The starting design is a 73-residue helical minibinder that lies across a largely hydrophobic face of its target, a CYTH domain-containing protein from Prochlorococcus. All structures and binding outcomes here are computer predictions, not measurements.

Target sequence: MGLEIERRFIVQGNAWKELSTEVKAFHQGYFSTSFEEWIVRLRIINEKHSEITLKARATEMINHEFEYPIPIKDALYMWDLISNKIKKKRHILNFEQGKWVVDCFEGKNFPLVLAEVELNSEKEKITKPSWCSHEITGVKSFSNAALAKSPITEWSITERQRFNLQ

Starting design: DDDLLDLLDDELVEKALDELEKMRLAMKKAGGGEGEADARIDKIFDRIAKAFKQLVRRVRRRRRRRRRRRRRR

Backbone model:
Amino acid sequence: MGLEIERRFIVQGNAWKELSTEVKAFHQGYFSTSFEEWIVRLRIINEKHSEITLKARATEMINHEFEYPIPIKDALYMWDLISNKIKKKRHILNFEQGKWVVDCFEGKNFPLVLAEVELNSEKEKITKPSWCSHEITGVKSFSNAALAKSPITEWSITERQRFNLQ
Amino acid sequence: DDDLLDLLDDELVEKALDELEKMRLAMKKAGGGEGEADARIDKIFDRIAKAFKQLVRRVRRRRRRRRRRRRRR
Repeated sequence: MGLEIERRFIVQGNAWKELSTEVKAFHQGYFSTSFEEWIVRLRIINEKHSEITLKARATEMINHEFEYPIPIKDALYMWDLISNKIKKKRHILNFEQGKWVVDCFEGKNFPLVLAEVELNSEKEKITKPSWCSHEITGVKSFSNAALAKSPITEWSITERQRFNLQ
Repeated sequence: DDDLLDLLDDELVEKALDELEKMRLAMKKAGGGEGEADARIDKIFDRIAKAFKQLVRRVRRRRRRRRRRRRRR
């Protein structure tokens, strides 16, 4: 809680699946999709747990991130009032090369698959796994908030080809 | 050079609280502006704002202790 330091990648292939140890179902709703400094997000986890997140970018790799659990009943009430939503499955990996997750997007962002690795510092070096392709750290169109408003199925062919998305 | 936790200044905190207020008002409009619905939305956002302020205080307390320890060494 406070600072999150991460790098993000587009995933290719299926080699990461054998590393998956836990899968969480995320439903995420966004209250603002404007070019604001703070993003407020509702996340419902496995249809049972819920939290509000306040997130602000400090650098391309670093975010201020504050998470607060809220009652599921309140989350479900708020959920009905939110228009910008995403749905994804998060895989927690058992991978000695860092704290990696793989997010498999569903619905209008299907079949997008993204990887994230949490770092202890900006200068921490990583070995890019074979199942990671383009690095998208700091690319705003791949943020969850942006994908909730403008899912990849609505992107131009040119933009999808730029990142080898088909 | 600088501690990354020092990036959470008063102006940034106030912008977060302003954003929460904007969202509260937007949720009330989406919910139809009825008194009972508005009261429920107010309770939710009051809880969120309180929790955020408490966490900001914790982060700032940690920064002050670390700065005092560094200056003493």

The binder's short first helix rests near the target's Leu3 and Ile62. Its second helix runs from the target's Glu37 and Trp38 past Phe31 to Met78 and Leu81. Its third helix forms salt bridges with the target's Asp74 and covers Ile52, Tyr68 and Phe66. Each variant is built on, and compared with, the best design so far, called the current lead.

## Variant 1: positions 15, 16 and 27

Q: With Lys15 to Ala, Ala16 to Arg and Met27 to Leu, can the binder outdo the starting design?

A: No, it is predicted to fall far short, and no reliable bound structure emerges. In the starting design, Lys15 forms a salt bridge with the target's Glu37, Ala16 sits against its Trp38, and Met27 nestles among its Phe31, Met78 and Leu81. Losing the bridge or crowding the tryptophan could be costly, but the changes cannot be judged separately.

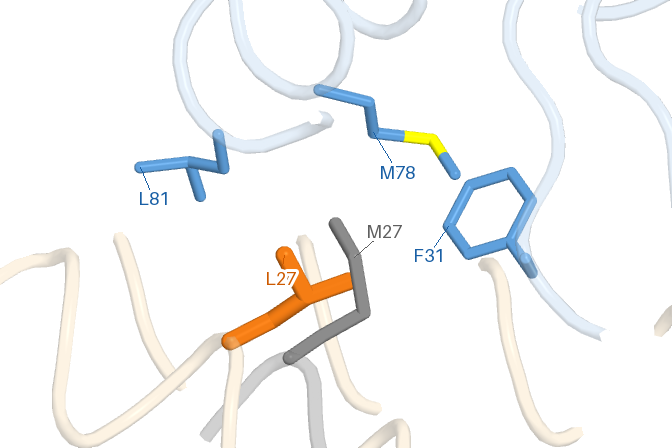
Met27 to Leu beside the target's Phe31, Met78 and Leu81, with the old side chain gray, the new one orange and target residues blue. In every panel, a dashed line is a polar contact in that particular model; the text goes by what most predictions agree on, which may be fewer bonds.

## Variant 2: position 40

Q: Does Arg40 to Tyr make a worse binder than the current lead?

A: No, it is predicted to bind better and becomes the lead. The third helix's Arg40 has a salt bridge to the target's Asp74, a hydrogen bond to its Lys73 backbone and contact with its Tyr77. Tyrosine hydrogen-bonds to Asp74 and lies against Tyr77, plausibly suiting both the acid and the ring. Elsewhere, the binder's Ile48 gains a backbone hydrogen bond to the target's Tyr68, and its Glu19 no longer sits close to the target's like-charged Glu36.

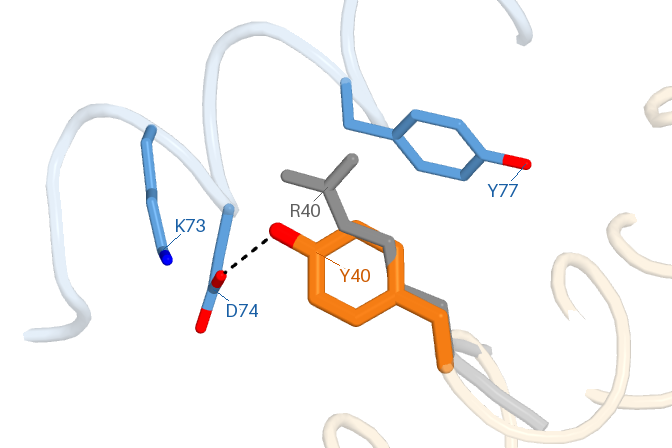
Arg40 to Tyr with the target's Lys73, Asp74 and Tyr77.

## Variant 3: position 40

Q: Is Tyr40 to Glu likely to gain or lose affinity?

A: It is predicted to lose affinity, so Tyr40 stays. The hydrogen bond to the target's Asp74 and the contact with its Tyr77 disappear. Glutamate instead places a negative charge near Asp74, and the resulting repulsion is a likely cause.

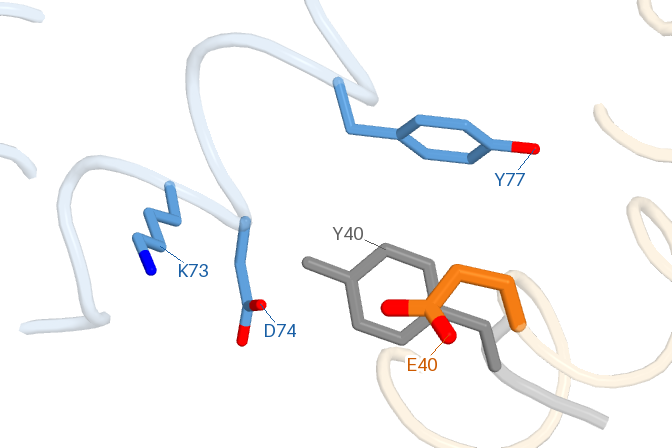
Tyr40 to Glu with the target's Lys73, Asp74 and Tyr77.

## Variant 4: positions 10, 16 and 58

Q: Would a variant with Asp10 to Pro, Ala16 to Gly and Arg58 to Glu be preferred over the current lead?

A: No, the lead is predicted to bind far better. Binder positions 10 and 58 have no consistent target contact before or after. Ala16 rests on the target's Trp38, whereas glycine only grazes Trp38 and Leu54, and the binder shifts position. Proline and glycine can both destabilize helices, so a weakened second helix may contribute.

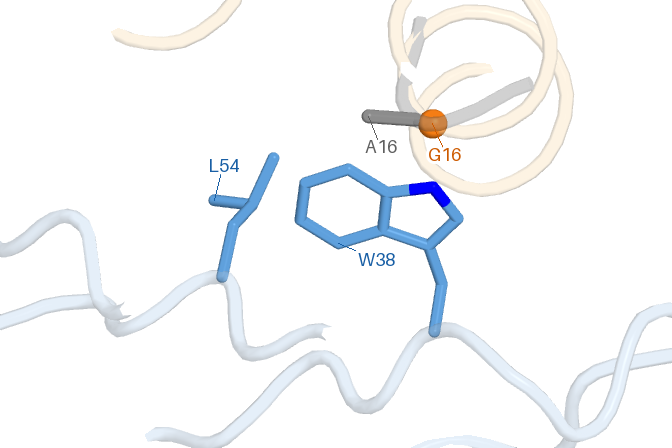
Ala16 to Gly with the target's Trp38 and Leu54.

## Variant 5: positions 15, 16, 45 and 48

Q: Can Lys15 to Ile, Ala16 to Leu, Phe45 to Trp and Ile48 to Tyr together out-bind the current lead?

A: No, predicted binding is far weaker, with no dependable placement on the target. Isoleucine cannot reproduce the salt bridge from Lys15 to the target's Glu37. The other changes enlarge side chains already touching the target: Ala16 at Trp38, Phe45 at Met78, and Ile48 at Ile52 and Tyr68. Overcrowding is plausible.

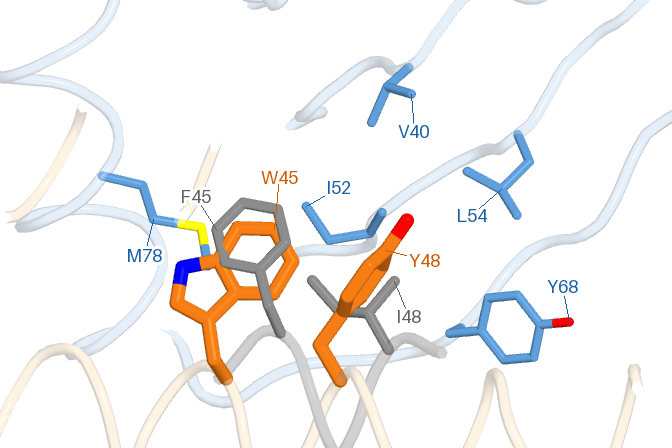
Ile48 to Tyr and Phe45 to Trp with the target's Val40, Ile52, Leu54, Tyr68 and Met78.

## Variant 6: position 19

Q: Is the binder worse than the current lead after Glu19 to Ala?

A: Yes, it is predicted to bind worse. Glu19, in the second helix, only brushes the target's Ser32, Trp38 and Val40, and alanine still brushes the latter two. That small difference does not explain the result. Farther away, the binder's Leu8 and Val56 lose contact with the target's Phe66, and its Ile48 loses the hydrogen bond to Tyr68.

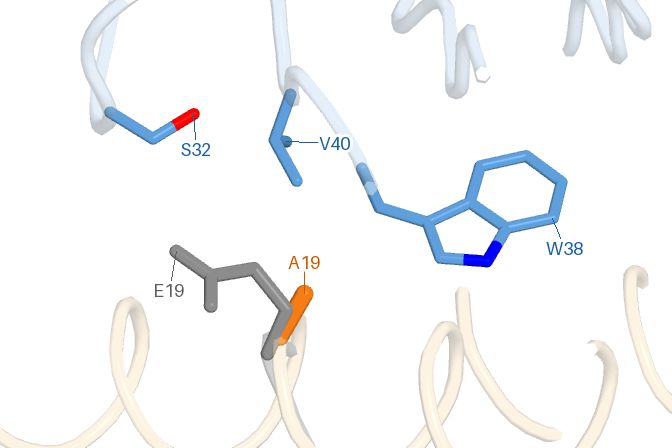
Glu19 to Ala with the target's Ser32, Trp38 and Val40.

## Variant 7: position 12

Q: Should Leu12 to Tyr raise or lower affinity?

A: It is expected to lower it, and the lead stands. Leu12, early in the second helix, lies against the target's Trp38 and makes a backbone hydrogen bond to it. Tyrosine keeps both, reaches the target's Ala56 and His64, and hydrogen-bonds to its Arg57 backbone. However, the binder's Ile48 loses its hydrogen bond to the target's Tyr68, and its Val56 leaves Phe66. The larger ring may gain local contacts at the expense of the overall fit.

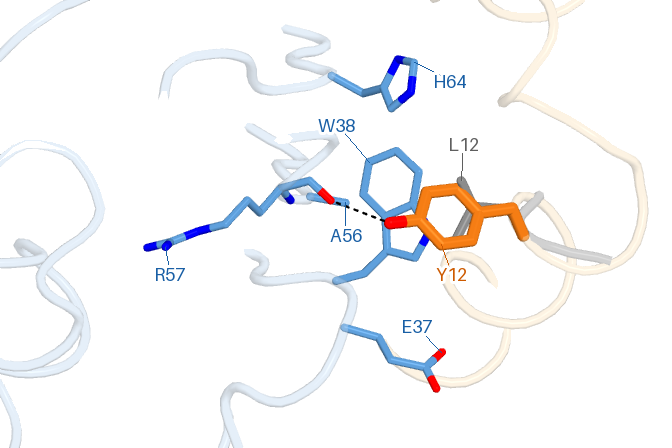
Leu12 to Tyr with the target's Glu37, Trp38, Ala56, Arg57 and His64.

## Variant 8: positions 30, 51 and 56

Q: Would Ala30 to Val, Ala51 to Met and Val56 to Leu engage the target better than the current lead?

A: No, the prediction strongly favors the lead, and the variant finds no convincing bound arrangement. The original side chains meet the target's Leu81, Tyr68 and Phe66, respectively. Every replacement is larger, so one or more may hold the helices away from the surface.

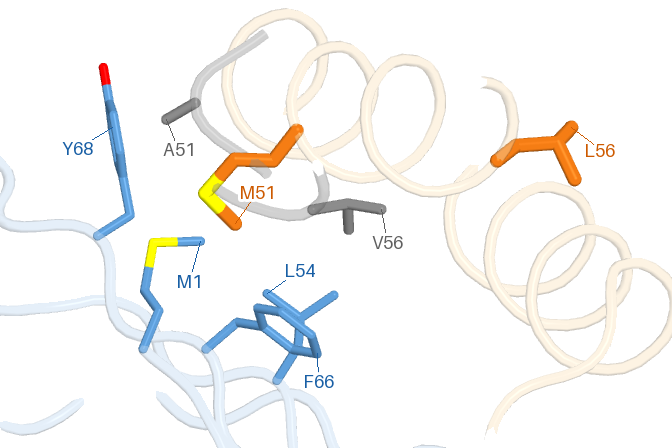
Ala51 to Met and Val56 to Leu with the target's Met1, Leu54, Phe66 and Tyr68.

## Variant 9: positions 6, 18, 26 and 55

Q: Can a variant with Asp6 to Val, Asp18 to Asn, Ala26 to Gln and Leu55 to Asp beat the current lead?

A: Yes, it is predicted to bind better, and all four changes carry forward. Binder positions 6 and 18 make no lasting contact either way, while Gln26 grazes the target's Phe31. In the third helix, Leu55 touches the target's Met1, Phe66 and Tyr68. Aspartate keeps both aromatic contacts and adds a hydrogen bond to Tyr68, which the binder's Phe52 now also reaches as Ile48 lets go. The new bond may help, but no single change can claim the gain.

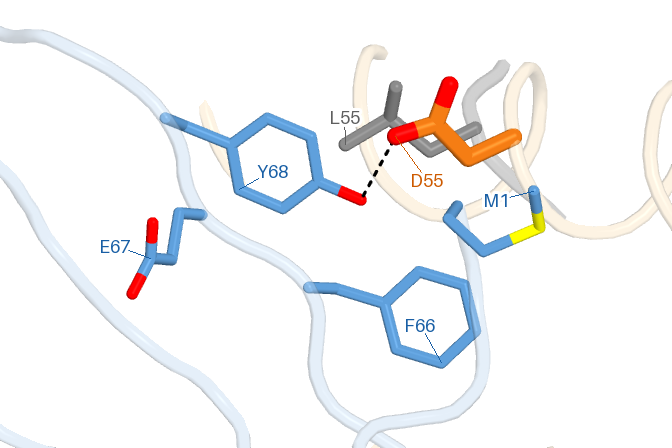
Leu55 to Asp with the target's Met1, Phe66, Glu67 and Tyr68.

## Variant 10: positions 5, 19 and 51

Q: Do Leu5 to Ala, Glu19 to Ala and Ala51 to Gly leave the binder worse than the current lead?

A: No, predicted binding improves, making this the new lead. Ala5 skims the target's Ala58 and Thr59, where leucine had no stable contact. Ala19 and Gly51 touch the target's Trp38 and Tyr68, respectively, more lightly than their predecessors. Meanwhile, the binder's Val6 meets the target's Ile62, and its Ile48 returns to Tyr68. Smaller side chains may let neighbors settle, but Glu19 to Ala alone was unfavorable earlier, so context seems to matter.

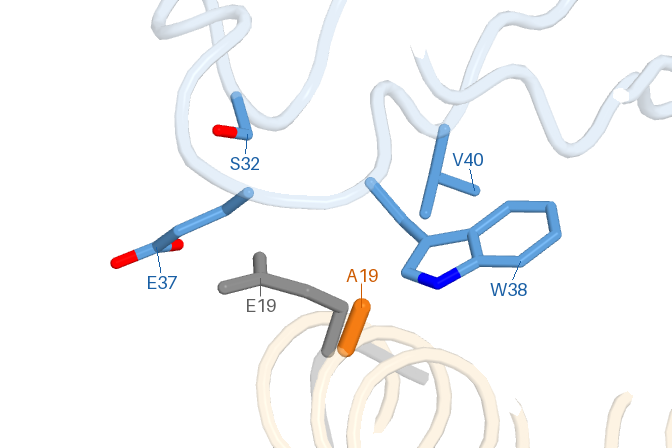
Glu19 to Ala with the target's Ser32, Glu37, Trp38 and Val40.

## Variant 11: position 27

Q: Is Met27 to Leu likely to gain or lose affinity?

A: Neither; predicted affinity holds, and the lead keeps Met27. Both side chains sit among the target's Phe31, Met78 and Leu81, a patch that appears to accept either medium-sized hydrophobic residue. This suggests that the other changes were behind the loss in variant 1.

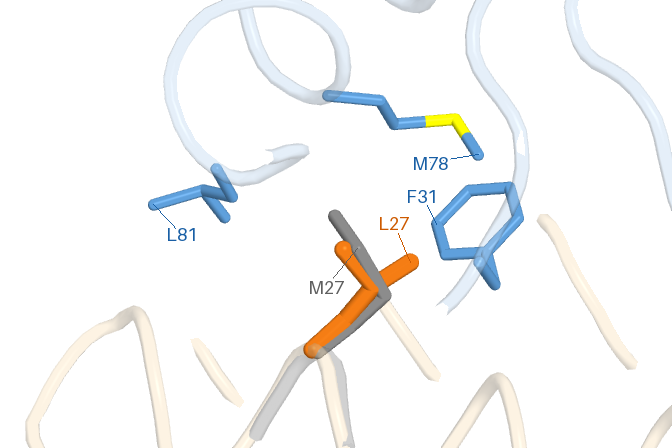
Met27 to Leu with the target's Phe31, Met78 and Leu81.

## Variant 12: positions 8, 16, 30 and 52

Q: Is a variant with Leu8 to Trp, Ala16 to Gly, Ala30 to Phe and Phe52 to Ile preferable to the current lead?

A: No, it is predicted to bind far worse. In the binder's first loop, Trp8 keeps leucine's contacts with the target's Trp38, His64 and Phe66 and adds Met1. But Gly16 loosens contact with the target's Trp38, and Phe30 with its Leu81. Ile52 stays on the target's Phe66 and Tyr68 yet loses phenylalanine's reach to Trp38 and Leu54. Thinner coverage around Trp38 may outweigh the new backbone hydrogen bonds to Tyr68 and Met1.

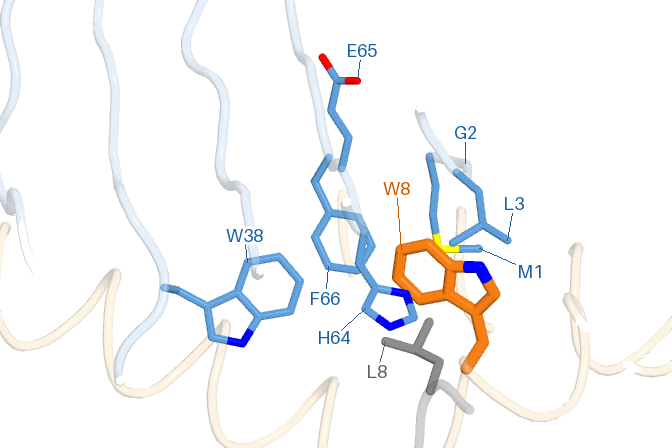
Leu8 to Trp with the target's Met1, Gly2, Leu3, Trp38, His64, Glu65 and Phe66.

## Variant 13: positions 12, 19 and 51

Q: Can Leu12 to Gln, Ala19 to Arg and Gly51 to Ala out-bind the current lead?

A: No, the variant is predicted to fall short. Gln12 trades leucine's nonpolar contacts with the target's Trp38 and His64 for an extra hydrogen bond to Trp38. Arg19 reaches the target's Ser32 and Trp38, bonding to the tryptophan's backbone, and Ala51 firms up contact with its Tyr68. The binder's Phe52, however, loses Trp38. Polar bonds may be poor substitutes for hydrophobic cover on this ring.

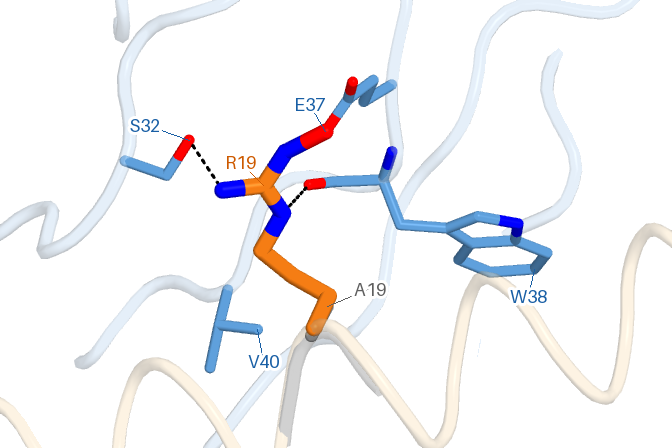
Ala19 to Arg with the target's Ser32, Glu37, Trp38 and Val40.

## Variant 14: positions 27, 40 and 51

Q: After Met27 to Leu, Tyr40 to Arg and Gly51 to Ala, is the binder worse than the current lead?

A: No, it is predicted to bind better and takes over as lead. Leu27 keeps methionine's partners, Arg40 replaces a hydrogen bond to the target's Asp74 with a salt bridge, and Ala51 sits more fully on its Tyr68. The binder's Ala37 now meets the target's Tyr77, which position 40 has left. Tyrosine beat arginine in variant 2, so the better partner for Asp74 may depend on the surrounding design.

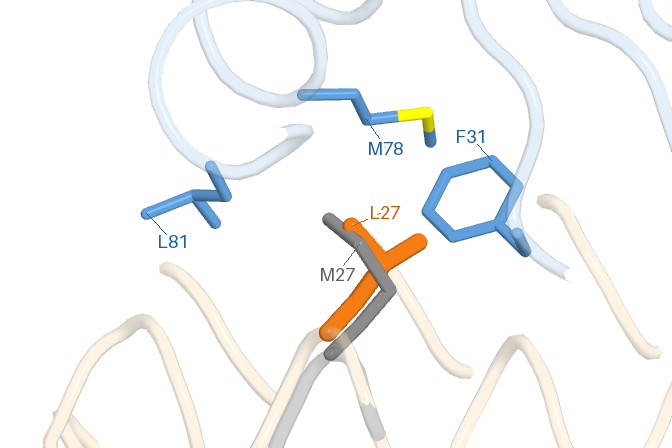
Met27 to Leu with the target's Phe31, Met78 and Leu81.

## Variant 15: position 51

Q: Will Ala51 to Gly strengthen or weaken binding?

A: Predicted binding stays about the same, and Ala51 is retained. Glycine has only glancing contact with the target's Tyr68, and the binder's Arg47 loses a hydrogen bond to the target's Pro69 backbone, apparently at little cost. Since the changes at 27 and 51 each tie when made alone, Arg40 is the likeliest source of the gain in variant 14.

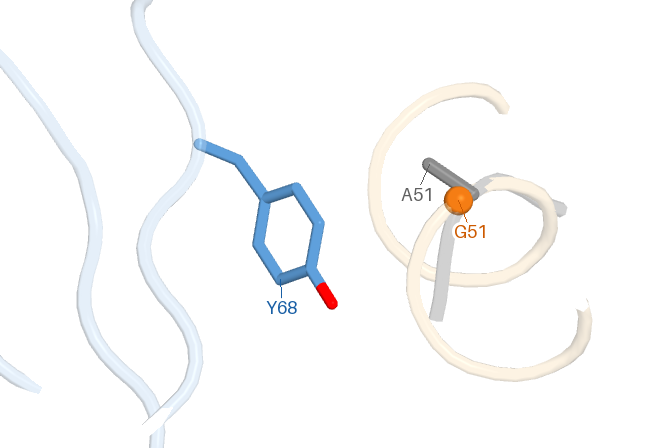
Ala51 to Gly with the target's Tyr68.

## Variant 16: positions 27, 30 and 58

Q: Would Leu27 to Met, Ala30 to Lys and Arg58 to His be preferred over the current lead?

A: No, the two are predicted to bind about equally, so the lead stays. Met27 occupies the same patch as leucine. Lys30 keeps alanine's contact with the target's Leu81 and adds a hydrogen bond to its backbone, while His58 loses arginine's faint touch on the target's Met1. Any gains and losses seem small or offsetting.

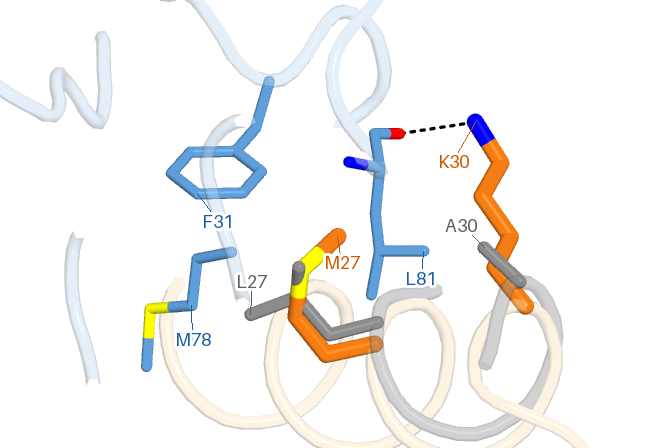
Leu27 to Met and Ala30 to Lys with the target's Phe31, Met78 and Leu81.

## What this target wants

Variant 14 is the best design overall, with a confidently modelled interface and far better predicted binding than the start. Its new residues are Ala5, Val6, Asn18, Ala19, Gln26, Leu27 and Asp55.

Final design: DDDLAVLLDDELVEKALNALEKMRLQLKKAGGGEGEADARIDKIFDRIAKAFKQDVRRVRRRRRRRRRRRRRR

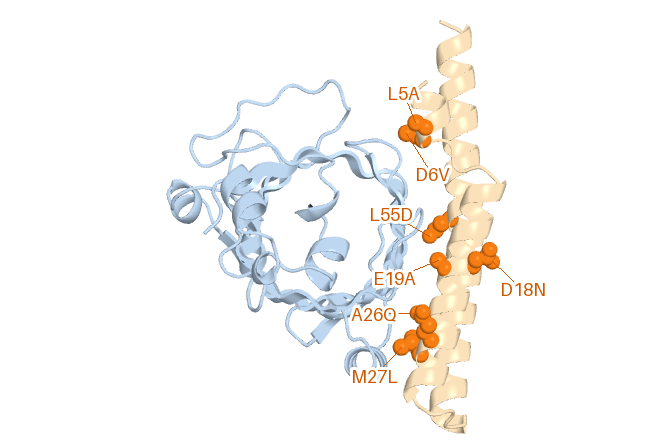
The final complex, with the target pale blue, the binder pale orange and side chains that differ from the start as orange spheres.

The predictions favor hydrophobic cover for the target's Trp38, supplied by the binder's Leu8, Leu12, Ala16 and Phe52, with Leu8 and Phe52 also reaching Phe66. Leucine or methionine at binder position 27 suits the target's Phe31, Met78 and Leu81. Beside the target's Tyr68, the favored arrangement is Ile48, a small residue at 51 and a hydrogen-bonding Asp55, although that aspartate is never tested alone.

Polar partners complete the interface. The binder's Lys15 pairs with the target's Glu37, and position 40 offers the target's Asp74 a positive charge or hydrogen-bond donor: arginine or tyrosine, depending on context.

The predictions argue against glutamate at 40, tyrosine at 12 and enlarging several contact residues at once. Every variant that replaces Ala16 also fares far worse, though always alongside other changes. Extra contacts alone do not ensure better predicted binding, and side chains that preserve the fit of both long helices seem the safer choice.